The target is an HTH arsR-type domain-containing protein from Sphingomonadaceae.

Target sequence: MNALQVMSALAQTSRFEAFRVLVDALPEGMASSDIAAAIDTTPNTMSAHLAILERAGLVSSEKIGRSVIYRAETSTAEGLSEFLAHACQRGRTARKRHPAA

Starting binder: MSEEEAERILERAREGVRRLLEEGEVSPEQTFDYGLRLLIEIYKEVKRGVSLDEAARRAYRRVLERARRANQ

Modelled complex:
């Protein structure tokens, strides 16, 4: 994963929001038109954005019937989360969510 | 920008999300989203020529305000 390429890919509002929506839509993913509608952008712009996200390794696509379905890349999302989560767990002020089982 | 600068931006984003979590401004399940927001805000400011320290301060303030509005 190229950190600079990832940051560049997400440094545009529509691309950032598209990625967030696709993370929330795991594991099913979404068609390009549904993503465009969800974040209120044009279909042509969304297609260009998804190509950029895919090149950066943030999303993948799969043809299912007549549709192309996009999904957030789980390995890339986990890699980013690992970078960020090194700071996230271990807070002494965090509330206990873990059951004592 | 160089890979070293990109890694420093990542580090500052990690510090910022840790602070948000430790101070109770975000939940653990929100850390990925807010960490990404911090990362991108810092990156945008650095691209505009803002120093890393100032970029990180600006990004933290903006993201903190967003978290507080969303969690009200």
């Amino acid at each position: 994963m190229n950190a600079l390429q990832v940051m560049s890919a997400l440094a545009q509002t529509s691309r950032f929001e598209a990625f967030r929506v696709l993370v929330d839509a795991l594991p099913e993913g979404m068609a390009s038109s549904d993503i465009a509608a969800a974040i209120d952008t044009t279909p042509n712009t969304m297609s260009a954005h998804l190509a950029i996200l895919e090149r950066a390794g943030l999303v993948s696509s799969e043809k299912i019937g007549r549709s192309v379905i996009y999904r957030a890349e789980t390995s890339t999302a986990e890699g980013l989360s690992e970078f960020l989560a090194h700071a996230c767990q271990r807070g002494r002020t965090a509330r206990k969510r873990h059951p004592a089982a | 920008m160089s890979e070293e600068e990109a890694e420093r931006i990542l580090e500052r984003a990690r510090e910022g999300v840790r602070r948000l979590l430790e101070e109770g401004e975000v939940s653990p399940e929100q850390t990925f989203d807010y960490g990404l927001r911090l990362l991108i805000e810092i990156y945008k400011e650095v691209k505009r020529g803002v120093s890393l320290d100032e970029a990180a301060r600006r990004a933290y303030r903006r993201v903190l305000e967003r978290a507080r509005r969303a969690n009200q």

All structures and binding effects described here are computed predictions, not measurements.

## Trial 1

Problem: Evaluate R14L with L36V: better binder, worse binder, or equivalent?

Solution: A worse binder is predicted, so the starting design remains the baseline. In the binder's first helix, Arg14 lies against target Phe83 and hydrogen-bonds to His86. In its second, Leu36 meets target Phe16 and Phe19. Leucine cannot supply that hydrogen bond and valine has less reach, but the variant's placement is too uncertain to show which matters.

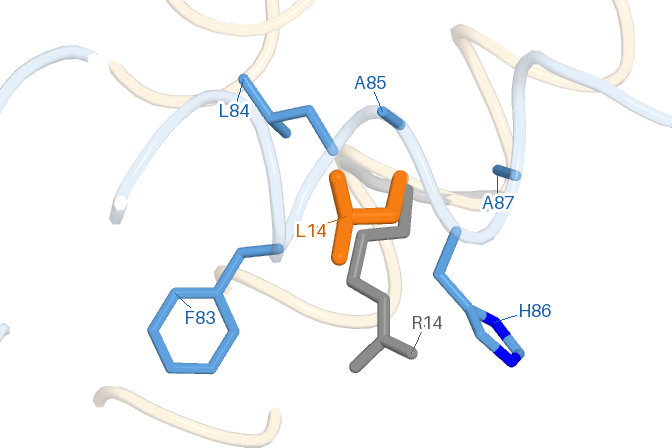
R14L overlaid on the baseline pose near target Phe83 and His86, with the old side chain gray, the new one orange and target residues blue. Dashes in these pictures mark polar contacts in a single prediction; only those that persist from model to model count as bonds in the text.

## Trial 2

Problem: Would you expect A13H, T31Y and R66K to destabilise the complex?

Solution: Yes, it is predicted to be destabilised, with no reliable binding arrangement. Binder Ala13 grazes target Leu84, Thr31 rests on target Cys88, and Arg66 has no lasting contact. The larger rings at 13 and 31 may crowd this patch.

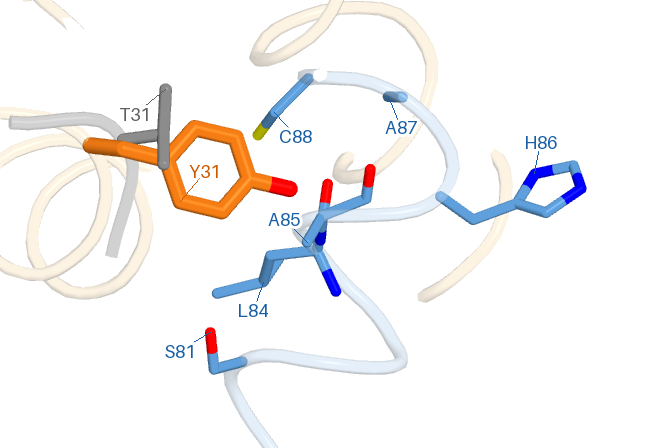
T31Y overlaid on the baseline pose near target Leu84, Ala85 and Cys88.

## Trial 3

Problem: Do E3K, E23T and L36G leave binding unchanged?

Solution: No, predicted binding goes down. Binder Glu3 only brushes the target's N-terminus and Glu23 has no steady partner, so suspicion falls on Leu36. Glycine removes the side chain covering target Phe16 and Phe19 and may loosen the helix, although the new contacts are unresolved.

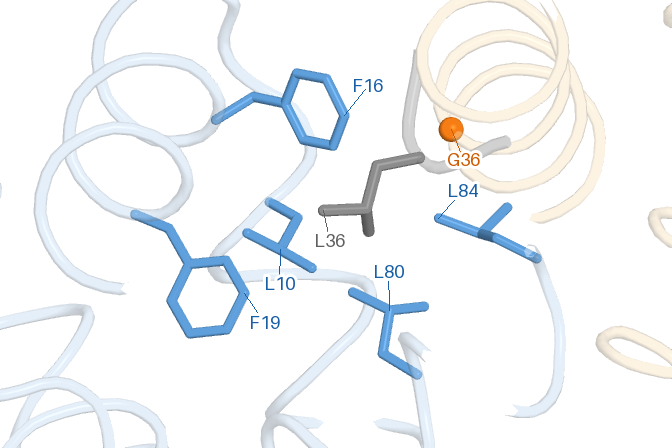
L36G beside target Phe16, Phe19 and Leu84.

## Trial 4

Problem: Do R14N and Y43H make a better, worse or equivalent binder?

Solution: A worse one, by prediction. Asparagine may be too short to reach target His86 as binder Arg14 does. Histidine offers less nonpolar surface than binder Tyr43 to target Met7, Ser8 and Ala11. Without a dependable model of the complex, both explanations are tentative.

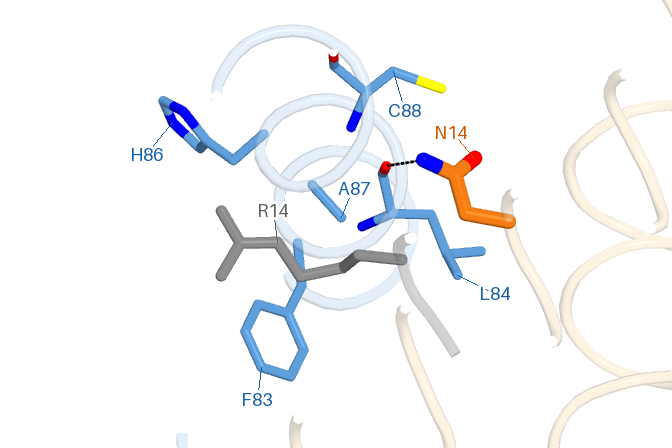
R14N beside target Phe83 and His86.

## Trial 5

Problem: Would you expect T31L, L39A and Y43F to destabilise the complex?

Solution: No, it is predicted to be greatly stabilised, and all three mutations enter the baseline. Binder Leu31 sits against target Ala85, where threonine met Cys88. Shrinking binder Leu39 to alanine leaves only a light touch on target Met7. Binder Phe43 keeps tyrosine's contacts with target Met7, Ser8 and Ala11 and adds Leu4.

Elsewhere, binder Glu3 gains a hydrogen bond to the backbone of target Ala3, while Arg14 loses its hold on target His86. Less bulk at 39 and a less polar ring at 43 may let the target's first helix settle better, but no single mutation can take the credit.

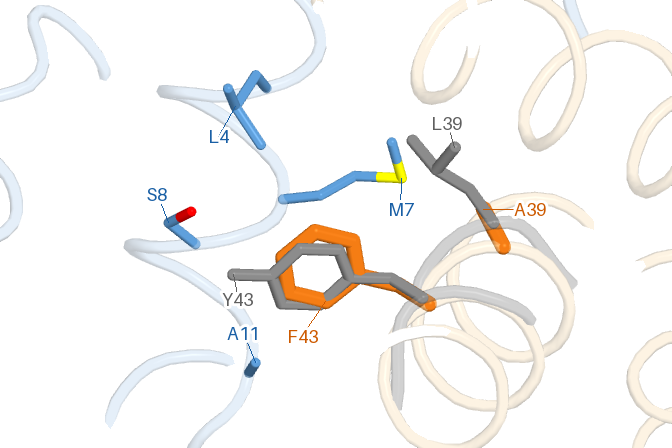
Y43F and L39A beside target Leu4, Met7, Ser8 and Ala11.

## Trial 6

Problem: Is binding unchanged by E3R, R14S and G35L?

Solution: No, predicted binding falls sharply, and the binder cannot be placed with confidence. Its Glu3 hydrogen-bonds to the backbone of target Ala3 and Leu4, at the start of a helix, where an acid generally fits better than arginine. Serine probably gives up Arg14's contacts with target Phe83 and Ala87, while leucine at 35 may crowd target Leu84.

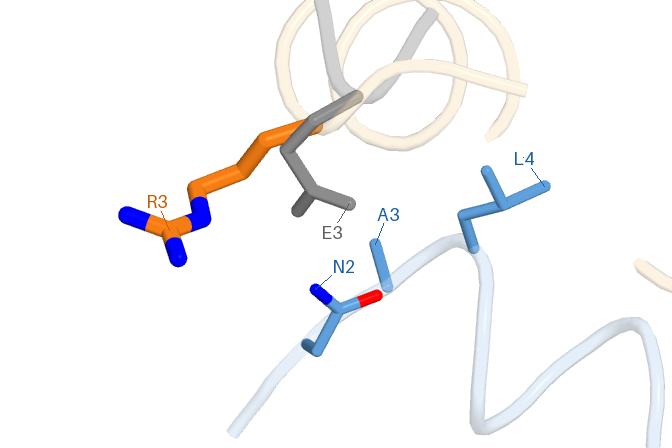
E3R overlaid on the baseline pose near target Asn2, Ala3 and Leu4.

## Trial 7

Problem: Evaluate E7K with L36Q: better, worse, or equivalent?

Solution: A far worse binder is predicted. Binder Glu7 hardly reaches target Ala3, but Leu36 nestles among target Leu10, Phe16, Phe19 and Leu84. No trustworthy structure emerges, though burying glutamine's amide among those hydrophobic side chains would plausibly be costly.

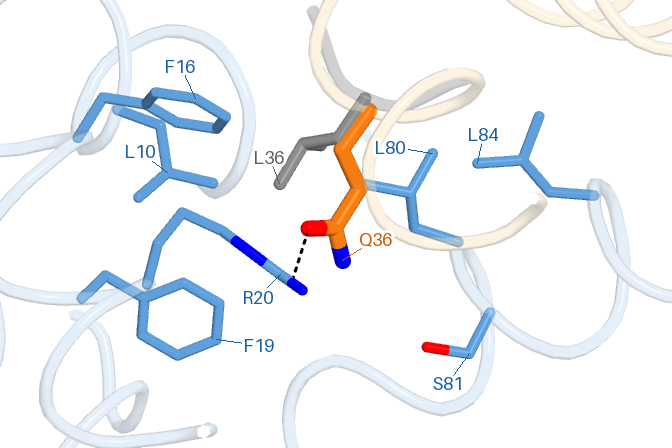
L36Q among target Leu10, Phe16, Phe19 and Leu84.

## Trial 8

Problem: Should R18E and F43Y destabilise the complex?

Solution: Yes, the predicted destabilisation is large. Binder residue 18 shifts from target Cys88 to Ala87. Tyr43 retains target Met7, Ser8 and Ala11 but loses Leu4, mirroring trial 5. This suggests that the hydroxyl suits the largely nonpolar patch poorly, although the charge reversal at 18 could also contribute.

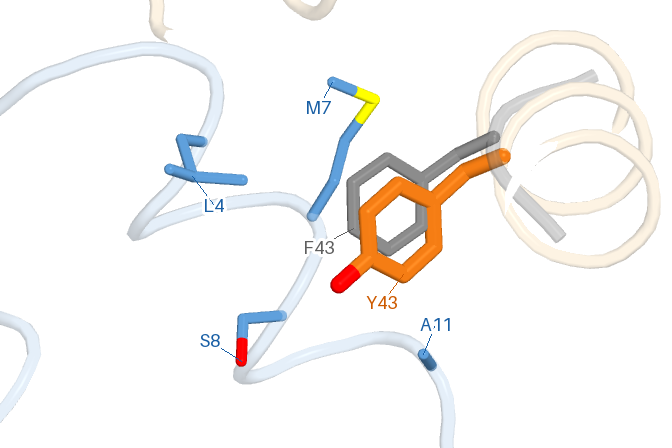
F43Y beside target Leu4, Met7, Ser8 and Ala11.

## Trial 9

Problem: Do E7R, A39I and K44E leave binding unchanged?

Solution: No, computed binding drops steeply. Binder Arg7 loses glutamate's faint contact with target Ala3, Ile39 presses on target Met7, and Glu44 meets target Ala11 as lysine did. Binder Leu31 gains target Cys88, but Glu3, Arg18 and Leu36 lose packing against target Ala3, Cys88 and Leu84, respectively. Renewed bulk at 39 may shift the partners, though the two charge reversals cloud that reading.

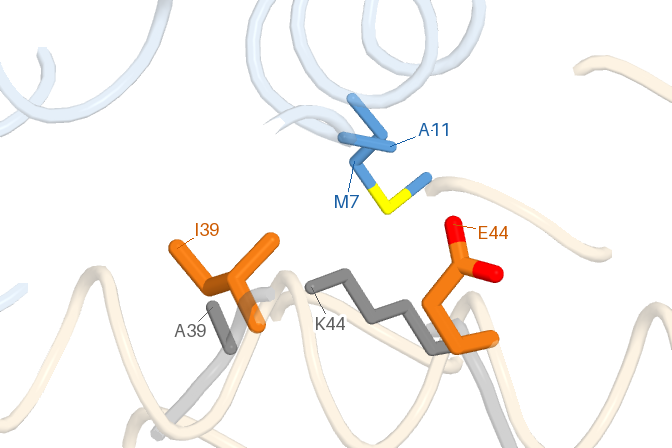
K44E and A39I beside target Met7 and Ala11.

## Trial 10

Problem: With R14V and R37G, is the binder better, worse, or equivalent?

Solution: Far worse in the prediction, and its position becomes uncertain. Binder Arg37 lies against target Phe16 and forms a salt bridge with Glu17, neither of which glycine can do. Valine probably cannot span target Phe83 and Ala87 as Arg14 does. Both replacements also favor helices less than arginine.

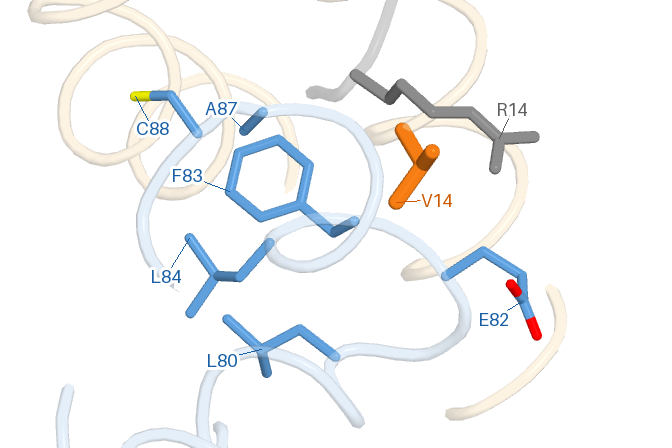
R14V beside target Phe83, Leu84 and Ala87.

## Trial 11

Problem: Would you expect E7L and I40V to destabilise the complex?

Solution: No, the modelled complex is stabilised, and both mutations join the baseline. Binder Leu7 packs against target Ala3, which glutamate only skimmed. Val40 gives up isoleucine's contact with target Met7 but keeps Leu10, Ala11 and Phe16, and binder Glu3 gains a hydrogen bond to target Asn2. The benefit could come from a nonpolar partner for Ala3, an easier fit at 40, or both.

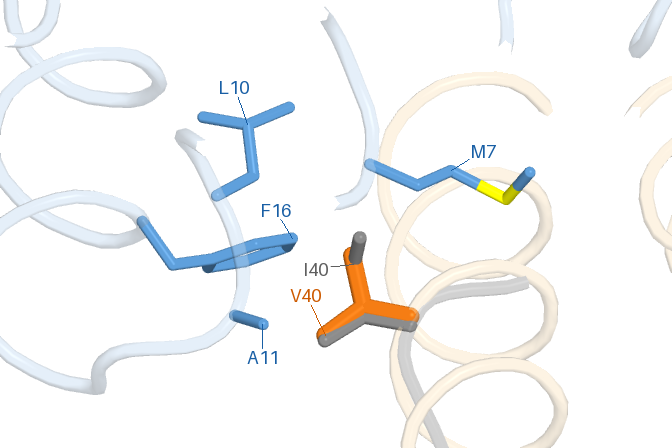
I40V beside target Met7, Leu10, Ala11 and Phe16.

## Trial 12

Problem: Does binding stay the same with E3K, L10F and E11G?

Solution: No, predicted binding is much weaker, with no clear docking arrangement. Lysine cannot accept the hydrogen bonds that tie binder Glu3 to the target's N-terminus. Phenylalanine may overfill Leu10's space between target Met7 and Phe83, and glycine removes the binder's Glu11 side chain, which also touches Phe83.

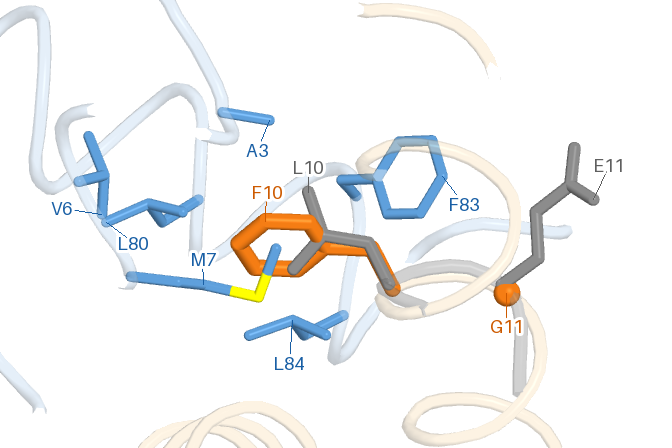
L10F and E11G overlaid on the baseline pose near target Met7 and Phe83.

## Trial 13

Problem: Evaluate E3M, L10I and R14Y: better, worse, or equivalent?

Solution: Far worse binding is expected. Methionine lacks the carboxylate of binder Glu3, isoleucine changes the shape facing target Met7 and Phe83, and tyrosine puts a rigid ring where Arg14 runs along target Phe83, Leu84 and Ala87. Any could hurt, and the variant's geometry is too doubtful to separate them.

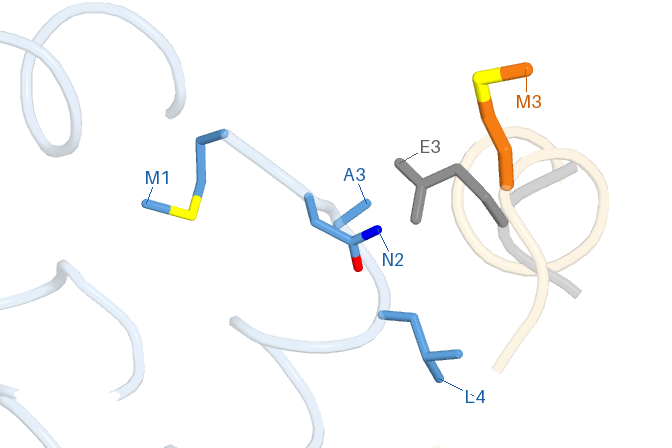
E3M overlaid on the baseline pose near target Asn2, Ala3 and Leu4.

## Trial 14

Problem: Are E3A, L36G and R37E likely to destabilise the complex?

Solution: Yes, severely, according to the prediction. The new contacts cannot be established, but the binder loses both Glu3's hydrogen-bonding group and Leu36's hydrophobic bulk. Glutamate at 37 would relieve repulsion from target Arg20, yet it would also replace the salt bridge to target Glu17 with a pairing of like charges.

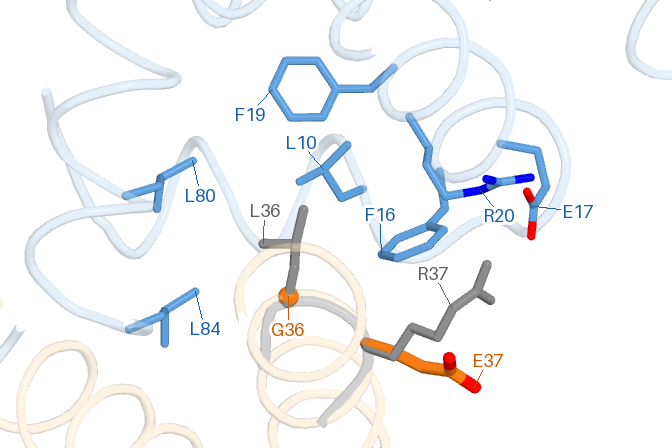
L36G and R37E overlaid on the baseline pose near target Phe16, Glu17, Phe19 and Arg20.

## Trial 15

Problem: Do M1I and F43L leave binding unchanged?

Solution: No, predicted binding declines greatly, leaving the binder's orientation unsettled. Binder Met1, in the opening loop, touches target Leu4, while Phe43 covers target Leu4, Met7, Ser8 and Ala11. Both replacements are hydrophobic, so shape probably matters here: leucine may be unable to cover what a broad, flat ring does.

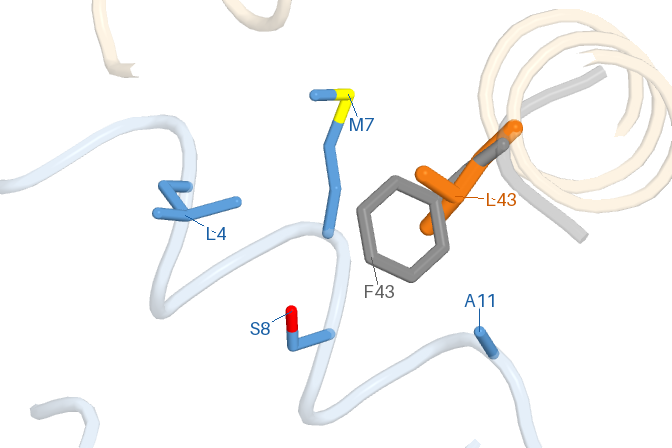
F43L beside target Leu4, Met7, Ser8 and Ala11.

## Trial 16

Problem: Do V40S and R66Y give a better, worse or equivalent binder?

Solution: A far worse one is predicted. Binder Ser40 hydrogen-bonds to the backbone of target Leu10 and still touches Phe16, but loses valine's packing against target Leu10 and Ala11. In the binder's third helix, Tyr66 loses arginine's marginal contact with target Glu17. Binder Glu3 also loses its bond to target Asn2, and Ile9 leaves target Met7. The new hydrogen bond apparently cannot repay these losses.

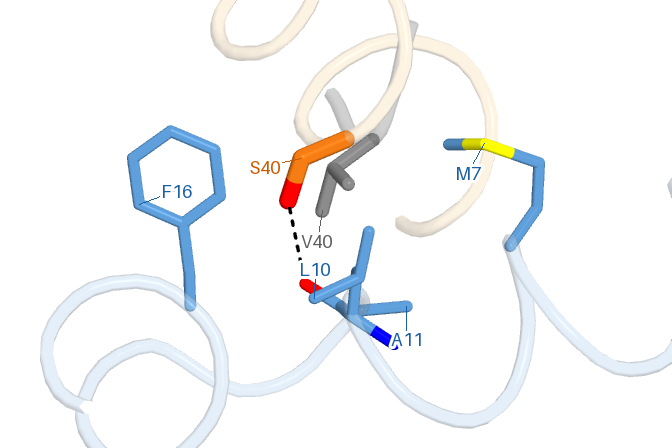
V40S beside target Leu10, Ala11 and Phe16.

## Trial 17

Problem: Would you expect L10M, L31Y and K44I to destabilise the complex?

Solution: Yes, the computed complex is much less stable. In the baseline, binder Leu10 meets target Met7 and Phe83, Leu31 meets target Ala85, and Lys44 meets target Ala11. No reliable new contacts explain the loss. As in trial 2, tyrosine may be too large for position 31, but neither trial tests it alone.

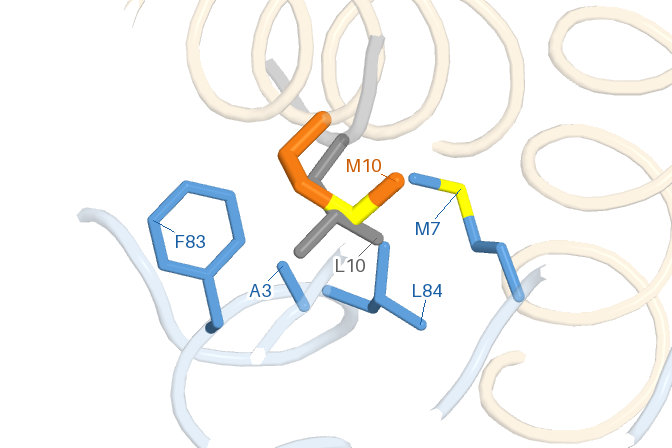
L10M overlaid on the baseline pose near target Met7 and Phe83.

## Trial 18

Problem: Is binding unaffected by M1I, R14Y and R37I?

Solution: No, predicted binding goes far down, and the complex is poorly defined. Isoleucine at binder position 37 might still touch target Phe16, but cannot pair with Glu17 as arginine does. The other mutations put stiffer side chains beside target Leu4 and Phe83, where flexibility may help.

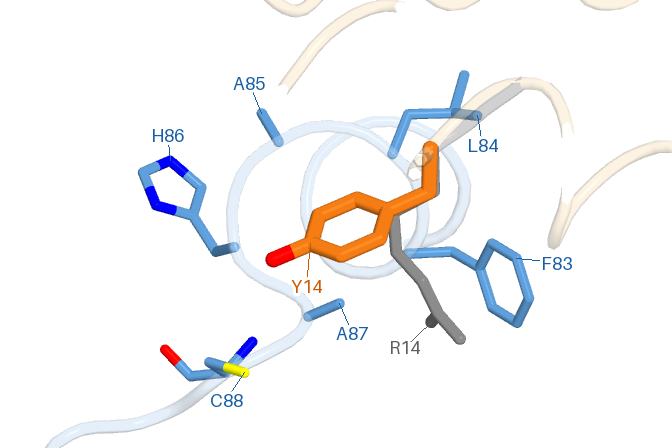
R14Y overlaid on the baseline pose near target Phe83, Leu84 and Ala87.

## Trial 19

Problem: Evaluate F32L with Y34F: better binder, worse binder, or equivalent?

Solution: A better binder is predicted, and both mutations are kept. Binder Leu32 retains phenylalanine's contacts with target Val23 and Leu80 but releases Ser81. Position 34 has no persistent target contact before or after. Binder Arg14, Leu31 and Leu36 gain target His86, Leu84 and Leu80, respectively, while Glu3 loses its hydrogen bond to target Asn2. The smaller residue at 32 may let its neighbors pack closer, though Phe34 could act indirectly.

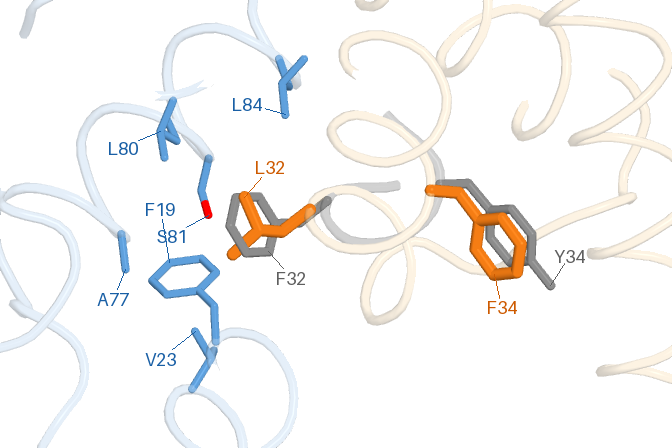
F32L and Y34F with target Val23, Leu80, Ser81 and Leu84.

## The resulting design

The best design comes from trial 19. It carries E7L, T31L, F32L, Y34F, L39A, I40V and Y43F, has a confidently modelled interface, and is predicted to bind far better than the starting binder.

Final sequence: MSEEEALRILERAREGVRRLLEEGEVSPEQLLDFGLRLAVEIFKEVKRGVSLDEAARRAYRRVLERARRANQ

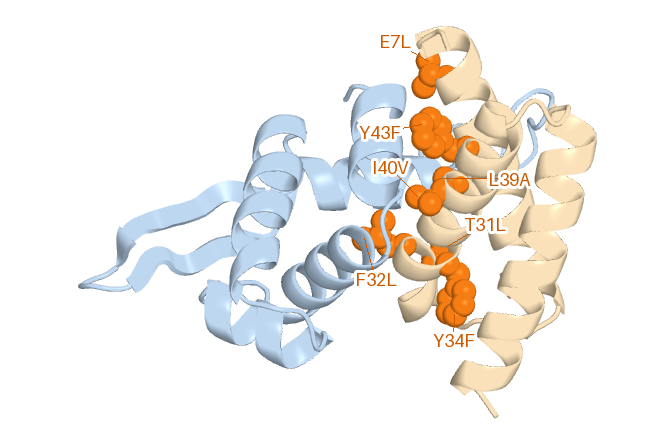
The final complex, with the target pale blue, the binder pale orange and side chains that differ from the start as orange spheres.

## What does this target want from a binder?

The predictions favor a carefully sized hydrophobic face on the binder's second helix. Leu36 sits among target Leu10, Phe16, Phe19, Leu80 and Leu84, while Phe43 covers target Leu4, Met7, Ser8 and Ala11. Around them, modest nonpolar side chains do well: leucines at 31 and 32, alanine at 39 and valine at 40. On the binder's first helix, Leu7 covers target Ala3 and Leu10 bridges target Met7 and Phe83.

At the edges, the predictions favor binder Glu3 for hydrogen bonds to the target's N-terminal backbone, a long, flexible Arg14 along target Phe83, and Arg37 paired with target Glu17.

They disfavor designs that replace those charged residues, shrink Leu36, or put polar side chains at 36 or 40. The same goes for tyrosine at 31, bulk at 39, and tyrosine, histidine or leucine at 43. Because every trial combines mutations, each of these preferences remains an inference.